The starting design is an 84-residue helical minibinder that rests mainly its third and fourth helices against its target, a nuclear transport factor 2 family protein from Dyadobacter. None of these binders was made or tested; structures and binding effects alike are computed predictions.

Target sequence: MIDMKQFSNEWIEAWNDHDIEKILSHYSEDIEFYSPIIKQLGTNSEGVIRDKNTLKDYFQKALGLYPDLFFNLHEILVGTESLILFYSSVNNKKSAEFMQFDQEGKINFVRAHYN

Starting binder sequence: NLGMTEEEARELLNFMREMMEEELAYAAPEDREEYREFIEEIREAADNPEKITPDEFRRIFRDFEDFMPDGGGVPAALAYLALR

Backbone model:
């Protein structure tokens, strides 16, 4: 069983370091990344990224557009091979992410939630 | 460094312009000149992407965020580039 608190702190640290390779090292090649943001495109009715190279591109663009991006972890909720992270960004914008893990401890499923 | 090519930046600018043009139809009459001025700013940037610094691009992007009524336009623009 992975240490969910340690994983969460390392995930937050990777984002706050703006280290794209360290961030991506947390994710499985089989990743399914759901975000309400992606669904709004109209041509992707599922609102999902299923490819790690596409996910890298998405994260990399976000880091470039938000050079002051910094996450503050507030709380985690632990489930069966899963985790919910509640954190905030600059300007006190809030996010809740459900993460599911594979047998290697990599994220293979995400559903992101935003206020 | 924006983490995108000049072509990708131009595509994102054009996507933002199109969304602004769509929103213009719903803007209050007193706000429409502001929308039109920003649409023209985006168009000029898309036509001359080599003249836009990363900081200027980020400013345009944040102005776009402020125009969108639910914040959805900015996330959609990022996802557009990732999924195109």
């Amino acid at each position: 069983m992975i240490d969910m608190k340690q994983f969460s702190n390392e995930w937050i640290e990777a984002w706050n370091d703006h280290d794209i390779e360290k961030i991506l090292s947390h994710y499985s090649e089989d990743i399914e990344f759901y975000s309400p943001i992606i669904k709004q495109l109209g041509t992707n009715s599922e609102g999902v990224i299923r490819d790690k190279n596409t996910l890298k591109d998405y994260f990399q663009k976000a880091l470039g557009l938000y050079p002051d991006l910094f996450f503050n972890l507030h709380e985690i909720l632990v489930g069966t091979e899963s985790l919910i992270l509640f954190y905030s960004s600059v300007n006190n914008k809030k996010s809740a992410e459900f993460m599911q893990f594979d047998q290697e401890g990599k994220i293979n499923f995400v559903r992101a939630h935003y206020n | 460094n924006l983490g995108m090519t000049e072509e990708e930046a131009r595509e994102l600018l054009n996507f933002m312009r199109e969304m602004m043009e769509e929103e213009l139809a719903y803007a209050a009459p007193e706000d429409r000149e502001e929308y039109r001025e920003f649409i023209e700013e985006i168009r000029e940037a898309a036509d001359n992407p080599e003249k836009i610094t990363p900081d200027e691009f980020r400013r345009i992007f944040r102005d776009f965020e402020d125009f969108m009524p639910d914040g959805g336009g900015v996330p959609a623009a990022l996802a557009y580039l990732a999924l195109r």

On binder helix 3, Phe57 and Phe61 cover target Leu65. Binder Phe61 also meets target Tyr66, to which binder Glu65 hydrogen-bonds, while binder Arg58 bonds to the backbone of target Gly64. Helix 4 lays nonpolar side chains along target Ile37, Ile38, Leu41 and Tyr58. Every mutation below is made in the working design, the best binder so far.

## Mutant 1

Will Leu78Arg and Tyr80Arg let the binder engage the target more strongly? No, less strongly, by prediction. Binder Leu78 lies against target Tyr58, and binder Tyr80 only grazes target Leu41. The mutant cannot be placed reliably on the target. Two long, charged side chains probably suit this greasy surface poorly, though their effects cannot be separated.

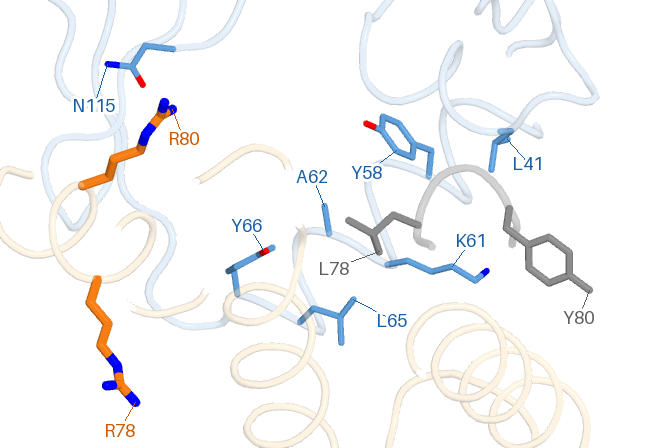
Leu78Arg and Tyr80Arg overlaid on the earlier pose near target Leu41, Tyr58 and Tyr66, with old side chains gray, new ones orange and target residues blue. In every panel, a dashed line is a polar contact in that particular model; only those that persist from model to model count as bonds in the text.

## Mutant 2

Is the combination of Glu8Lys, Phe57Trp and Glu65Asp affinity-enhancing, affinity-reducing or affinity-neutral? It is predicted to be affinity-reducing. Binder Glu8 sits near the like charge of target Asp57 but forms a salt bridge with target Lys61, which lysine cannot keep. Tryptophan adds bulk at target Leu65, and aspartate may fall short of target Tyr66. With no dependable model of the complex, these remain possibilities.

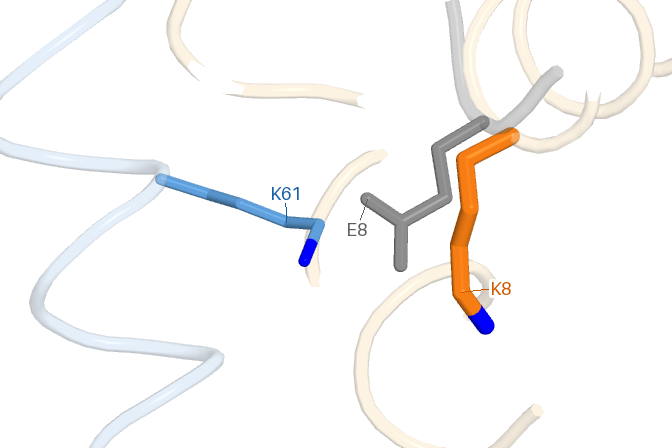
Glu8Lys overlaid on the earlier pose beside target Lys61.

## Mutant 3

What verdict describes the binding consequence of Arg58Asp, Leu78Asn and Ala82Ile? Decline, as computed. Binder Arg58 holds target Gly64 and Pro67, while binder Leu78 and Ala82 lean on target Tyr58. The new contacts are uncertain, but aspartate lacks arginine's reach, asparagine makes a nonpolar contact polar, and isoleucine needs more room than alanine.

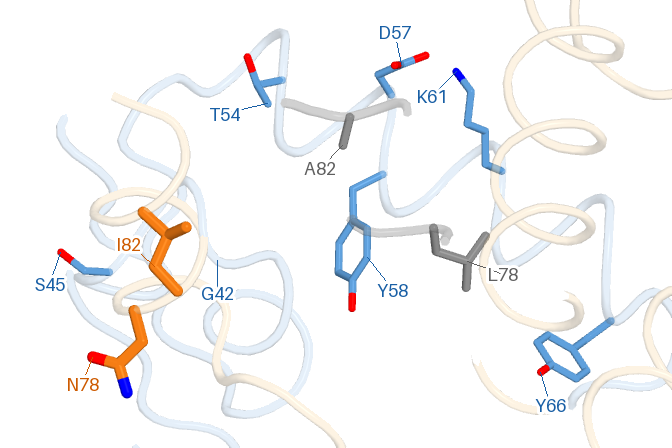
Leu78Asn and Ala82Ile overlaid on the earlier pose near target Asp57, Tyr58 and Lys61.

## Mutant 4

Would the binder bind better or worse after Leu2Met, Gly72Lys and Val74Ile? Worse, the prediction suggests. The original residues only skim the target: binder Leu2 near target Gly64 and Leu65, binder Gly72 near target Gln40, and binder Val74 near target Tyr66. The mutant has no clear placement, and such light contacts do not explain why.

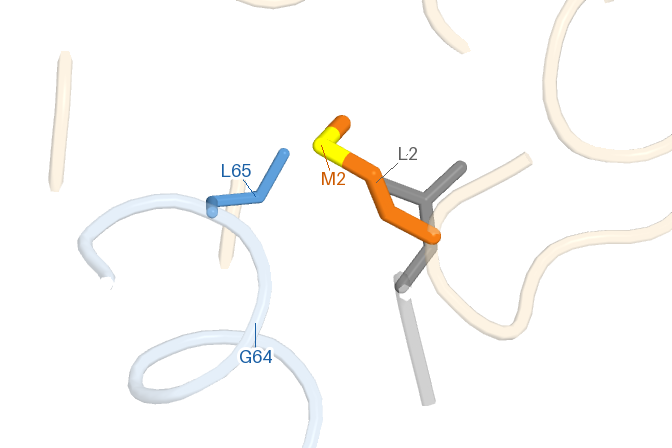
Leu2Met beside target Gly64 and Leu65.

## Mutant 5

Will Arg58Lys, Phe61Tyr and Ala76Val give the binder a stronger hold? No, a weaker one is expected, and the bound arrangement is uncertain. Lysine may not reproduce arginine's bond to target Gly64, tyrosine brings a hydroxyl toward target Leu65 and Tyr66, and valine enlarges a residue that brushes target Ile37, Gln40 and Leu41. Even conservative swaps can be costly together.

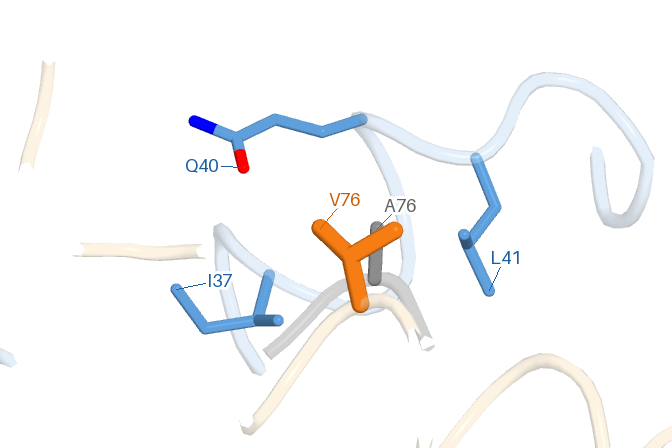
Ala76Val beside target Ile37, Gln40 and Leu41.

## Mutant 6

Do Glu65Asp, Ala76Val and Leu81Lys enhance affinity, reduce it or leave it alone? They reduce predicted affinity. Binder Glu65 hydrogen-bonds to target Tyr66, and binder Leu81 rests along target Lys61. No trustworthy pose emerges for the mutant, but a shorter acid could lose the bond, and the new lysine could repel the target's.

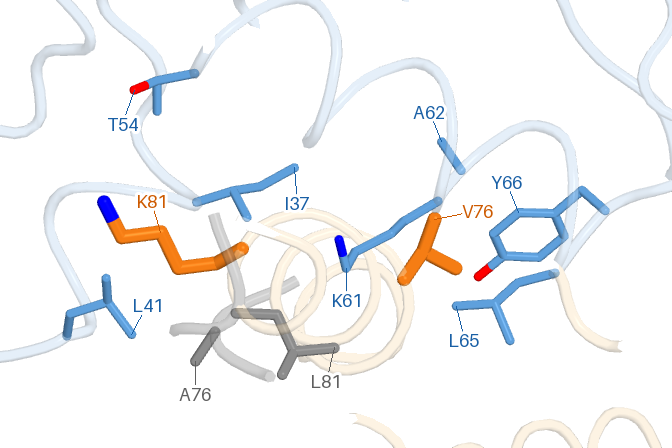
Leu81Lys and Ala76Val overlaid on the earlier pose near target Ile37, Leu41 and Lys61.

## Mutant 7

What effect do Gly72Ala, Ala82Val and Leu83Lys have on binding? Essentially none is predicted. Binder Val82 keeps target Tyr58 and adds target Ile49, binder Lys83 trades target Leu41 and Asn44 for Thr43, and binder Ala72 still just grazes target Gln40. Elsewhere, binder Val74 and Ala76 settle against target Tyr66 and Leu41 respectively, while binder Met4 loses target Lys61. Gains and losses seem to cancel, and the starting binder remains the working design.

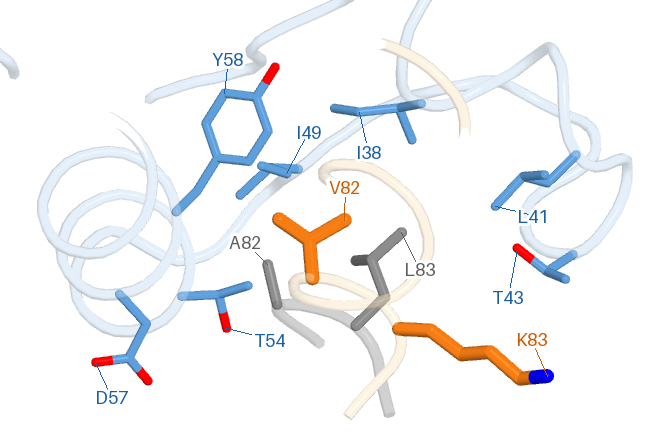
Ala82Val and Leu83Lys among target Leu41, Thr43, Ile49 and Tyr58.

## Mutant 8

Would binding be better or worse after Phe15Leu and Val74Gly? Better, as modelled. Binder position 15 has no steady target contact before or after, and position 74 only brushes target Tyr66 in both forms. The gains lie along helix 4, where binder Ala76, Ala79 and Leu83 pick up target Leu41, Tyr58 and Ile49 respectively. Removing bulk may let the helix seat more closely, though neither mutation can be credited alone. Both enter the working design.

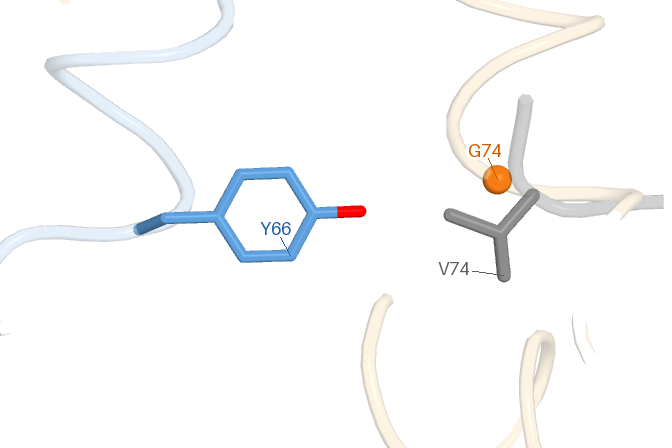
Val74Gly beside target Tyr66.

## Mutant 9

Will Phe57Asp let the binder engage the target more strongly? No, far less strongly, according to the prediction. Binder Phe57 covers target Leu65, and with aspartate there the binder finds no reliable seat. This lone mutation suggests that a small, charged group cannot replace a ring that shields a nonpolar side chain from water.

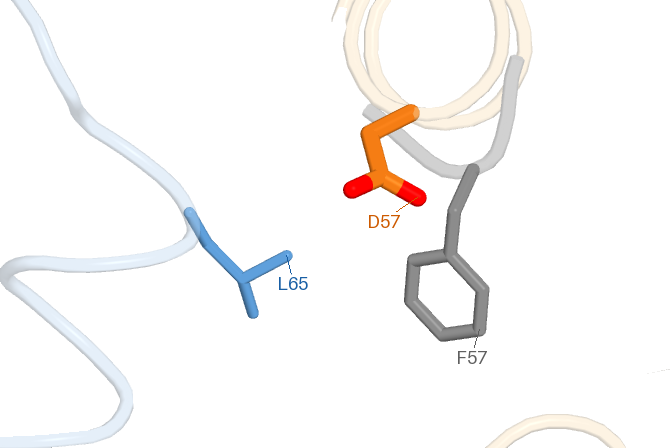
Phe57Asp overlaid on the earlier pose beside target Leu65.

## Mutant 10

Are Arg58Lys, Arg62Met and Leu83Met together affinity-enhancing, affinity-reducing or affinity-neutral? Sharply affinity-reducing, as computed. In the working design, binder Arg58 engages target Gly64 and Pro67, binder Leu83 meets target Ile49, and binder Arg62 has no lasting target contact. The mutant's contacts are unresolved. Arg58Lys again appears in a losing set, hinting that positive charge alone is not enough, but it is not isolated.

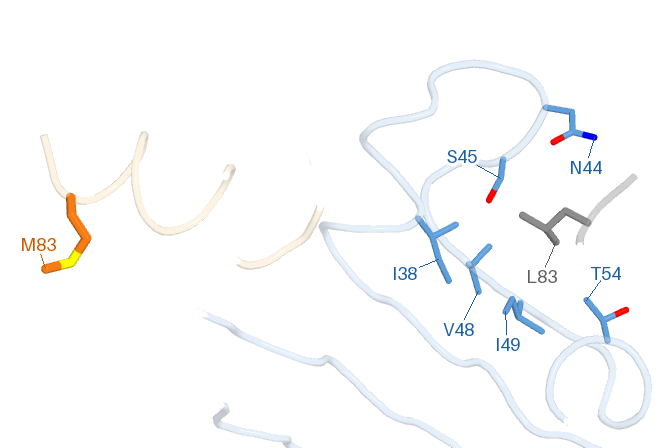
Leu83Met overlaid on the earlier pose near target Ile38, Ile49 and Thr54.

## Mutant 11

Which word sums up the binding consequence of Ala76Gly? None, or nearly so, in the prediction. Binder Ala76 rests on target Leu41, whereas glycine only skims target Ile37 and Leu41. The methyl group apparently contributes little. The working design keeps its alanine.

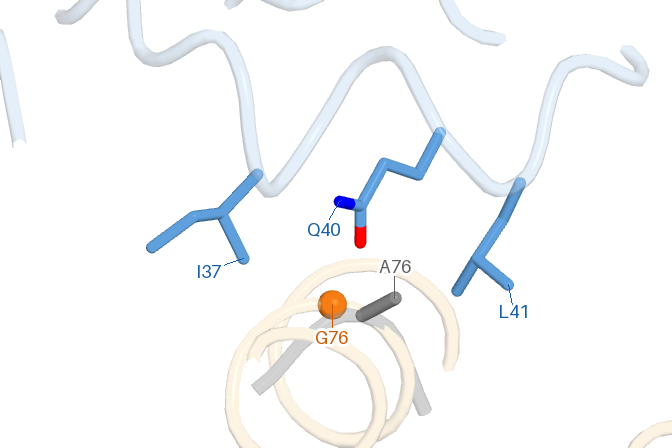
Ala76Gly beside target Ile37, Gln40 and Leu41.

## Mutant 12

Would the binder bind better or worse after Glu18Arg, Pro75Trp and Leu78Ile? Far better, by prediction. Binder Pro75 lies against only target Ile37. Tryptophan keeps that contact, extends to target Tyr58, Ala62, Tyr66 and Leu69, and makes a backbone hydrogen bond with target Tyr66. Its broad ring system appears to fill a nonpolar pocket that proline leaves open.

Binder Leu78 by now touches target Tyr58, Lys61, Ala62 and Leu65; isoleucine retains these and adds target Tyr66. Binder Ala76 and Leu83 also gain target Gln40 and Thr43 respectively, while binder position 18 has no steady contact in either form. The contacts point to tryptophan, although the mutations' shares are unknown. All three are carried forward.

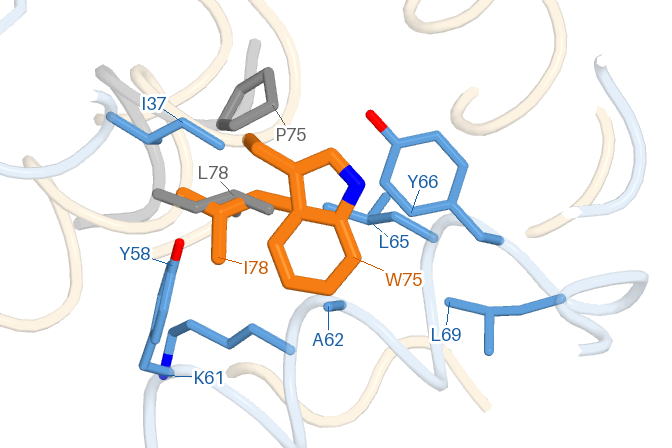
Leu78Ile and Pro75Trp among target Ile37, Tyr58, Ala62, Tyr66 and Leu69.

## Mutant 13

Will Trp75Phe strengthen the binder's grip? No, the modelled grip is much weaker. Phenylalanine still meets target Ile37, Tyr58 and Tyr66, but loses target Ala62, Leu69 and the backbone hydrogen bond. Binder Met19 loses target Leu41, and binder Ala76 exchanges target Gln40 and Leu41 for Ile37. This single change shows that binder Trp75 matters, probably because a smaller ring cannot span the pocket.

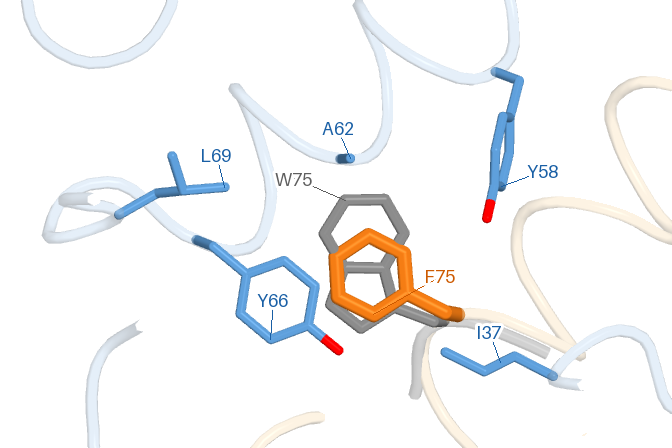
Trp75Phe among target Ile37, Tyr58, Ala62, Tyr66 and Leu69.

## Mutant 14

Should Glu65Lys, Ile78Thr and Ala82Val be classed as enhancing, reducing or neutral for affinity? Strongly reducing, in the prediction, with no convincing bound pose. Lysine reverses the charge of binder Glu65, which bonds to and lies against target Tyr66. Threonine puts a smaller, polar group between target Tyr58 and Leu65. Binder Ala82 touches target Asp57 and Tyr58, but valine is tolerated there in mutant 7, so the other two changes seem likelier causes.

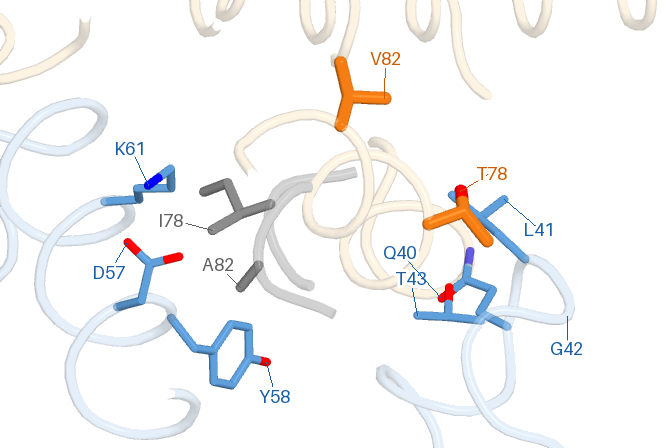
Ile78Thr and Ala82Val overlaid on the earlier pose near target Asp57, Tyr58 and Lys61.

## Mutant 15

What does Gly73Val mean for binding? Improvement, as computed. Binder position 73 only grazes target Gln40 as either residue, so contacts do not explain the gain. Valine may stiffen the start of helix 4 by limiting backbone freedom. It joins the working design.

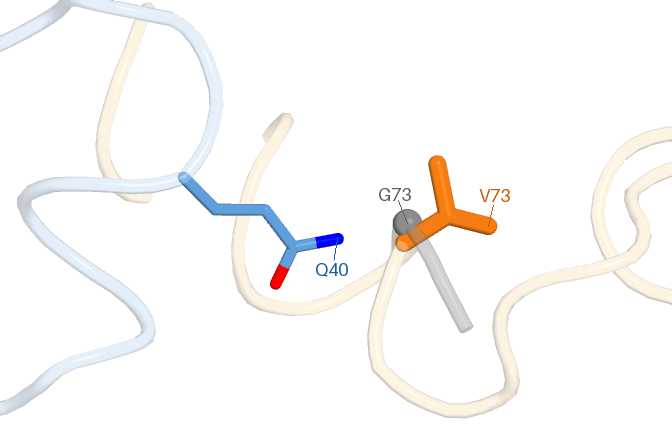
Gly73Val beside target Gln40.

## Mutant 16

After Leu12Asn, Leu15Gly and Arg58Tyr, would the binder bind better or worse? Much worse, the prediction indicates, and the binder's placement becomes uncertain. Binder Leu12 and Leu15 make only glancing contact with target Leu65 and Leu41 respectively, but asparagine and glycine could destabilize helix 1. Tyrosine may also fail to copy arginine's hold on target Gly64 and Pro67.

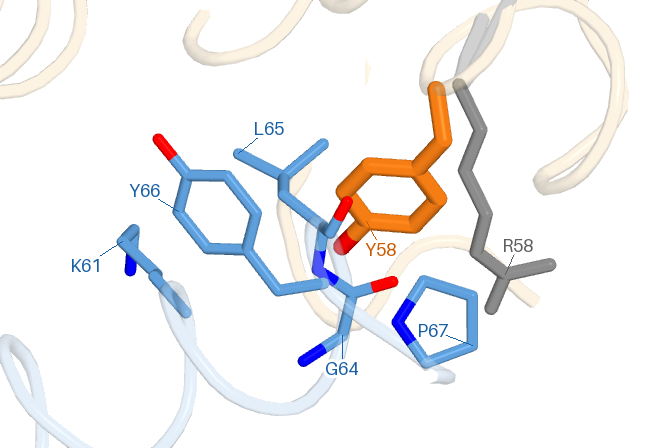
Arg58Tyr overlaid on the earlier pose near target Gly64, Leu65 and Pro67.

## Mutant 17

Will Arg58Gln, Asp70His and Gly74Trp let the binder engage the target more strongly? No, far less strongly, as modelled. Binder Gln58 touches target Leu65 and Pro67 but lacks arginine's bond to target Gly64, and binder His70 loses aspartate's bond to target Gln40. Binder Trp74 presses on target Ala62 and Tyr66, where glycine only brushes the latter.

The pose shifts: binder Trp75 gains target Tyr114 but loses target Ile37 and the backbone bond with target Tyr66. Binder Glu65 also stops lying against that tyrosine. The added tryptophan may crowd the existing one, though the lost hydrogen bonds could matter as much.

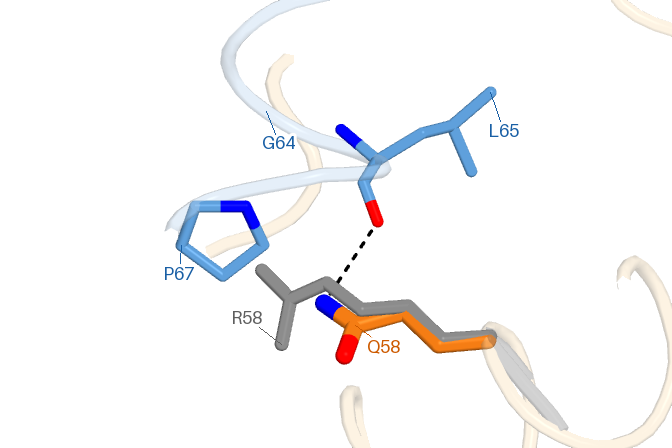
Arg58Gln near target Gly64, Leu65 and Pro67, with the old binder overlaid on the new pose.

## What this target wants

The best design is mutant 15, which carries Phe15Leu, Glu18Arg, Gly73Val, Val74Gly, Pro75Trp and Leu78Ile. It is predicted to bind far better than the start, and its interface is modelled with confidence.

Final binder sequence: NLGMTEEEARELLNLMRRMMEEELAYAAPEDREEYREFIEEIREAADNPEKITPDEFRRIFRDFEDFMPDGGVGWAAIAYLALR

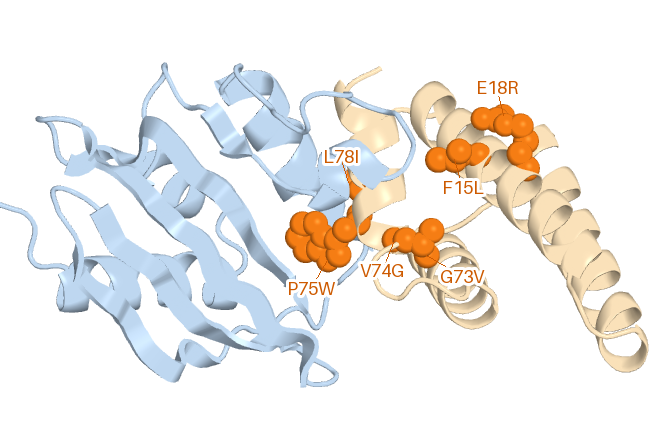
The whole final complex, with the target pale blue, the binder pale orange and side chains that differ from the start as orange spheres.

The predictions favor tryptophan at binder position 75, in the pocket lined by target Trp15, Ile37, Tyr58, Ala62, Tyr66 and Leu69. Around it they favor a nonpolar side chain such as isoleucine at binder position 78, and phenylalanines at binder positions 57 and 61 over target Leu65. Near the start of binder helix 4, they favor valine at 73 and, less certainly, glycine at 74.

The best design also has polar links from binder Arg58, Glu65, Asp70 and Glu8 to target Gly64, Tyr66, Gln40 and Lys61 respectively. Every mutant that alters one fares worse, though always alongside other changes. The predictions argue most directly against aspartate at binder position 57 and a smaller ring at 75, and more tentatively against polar or charged side chains at 78, bulk at 74, and any replacement of binder Arg58.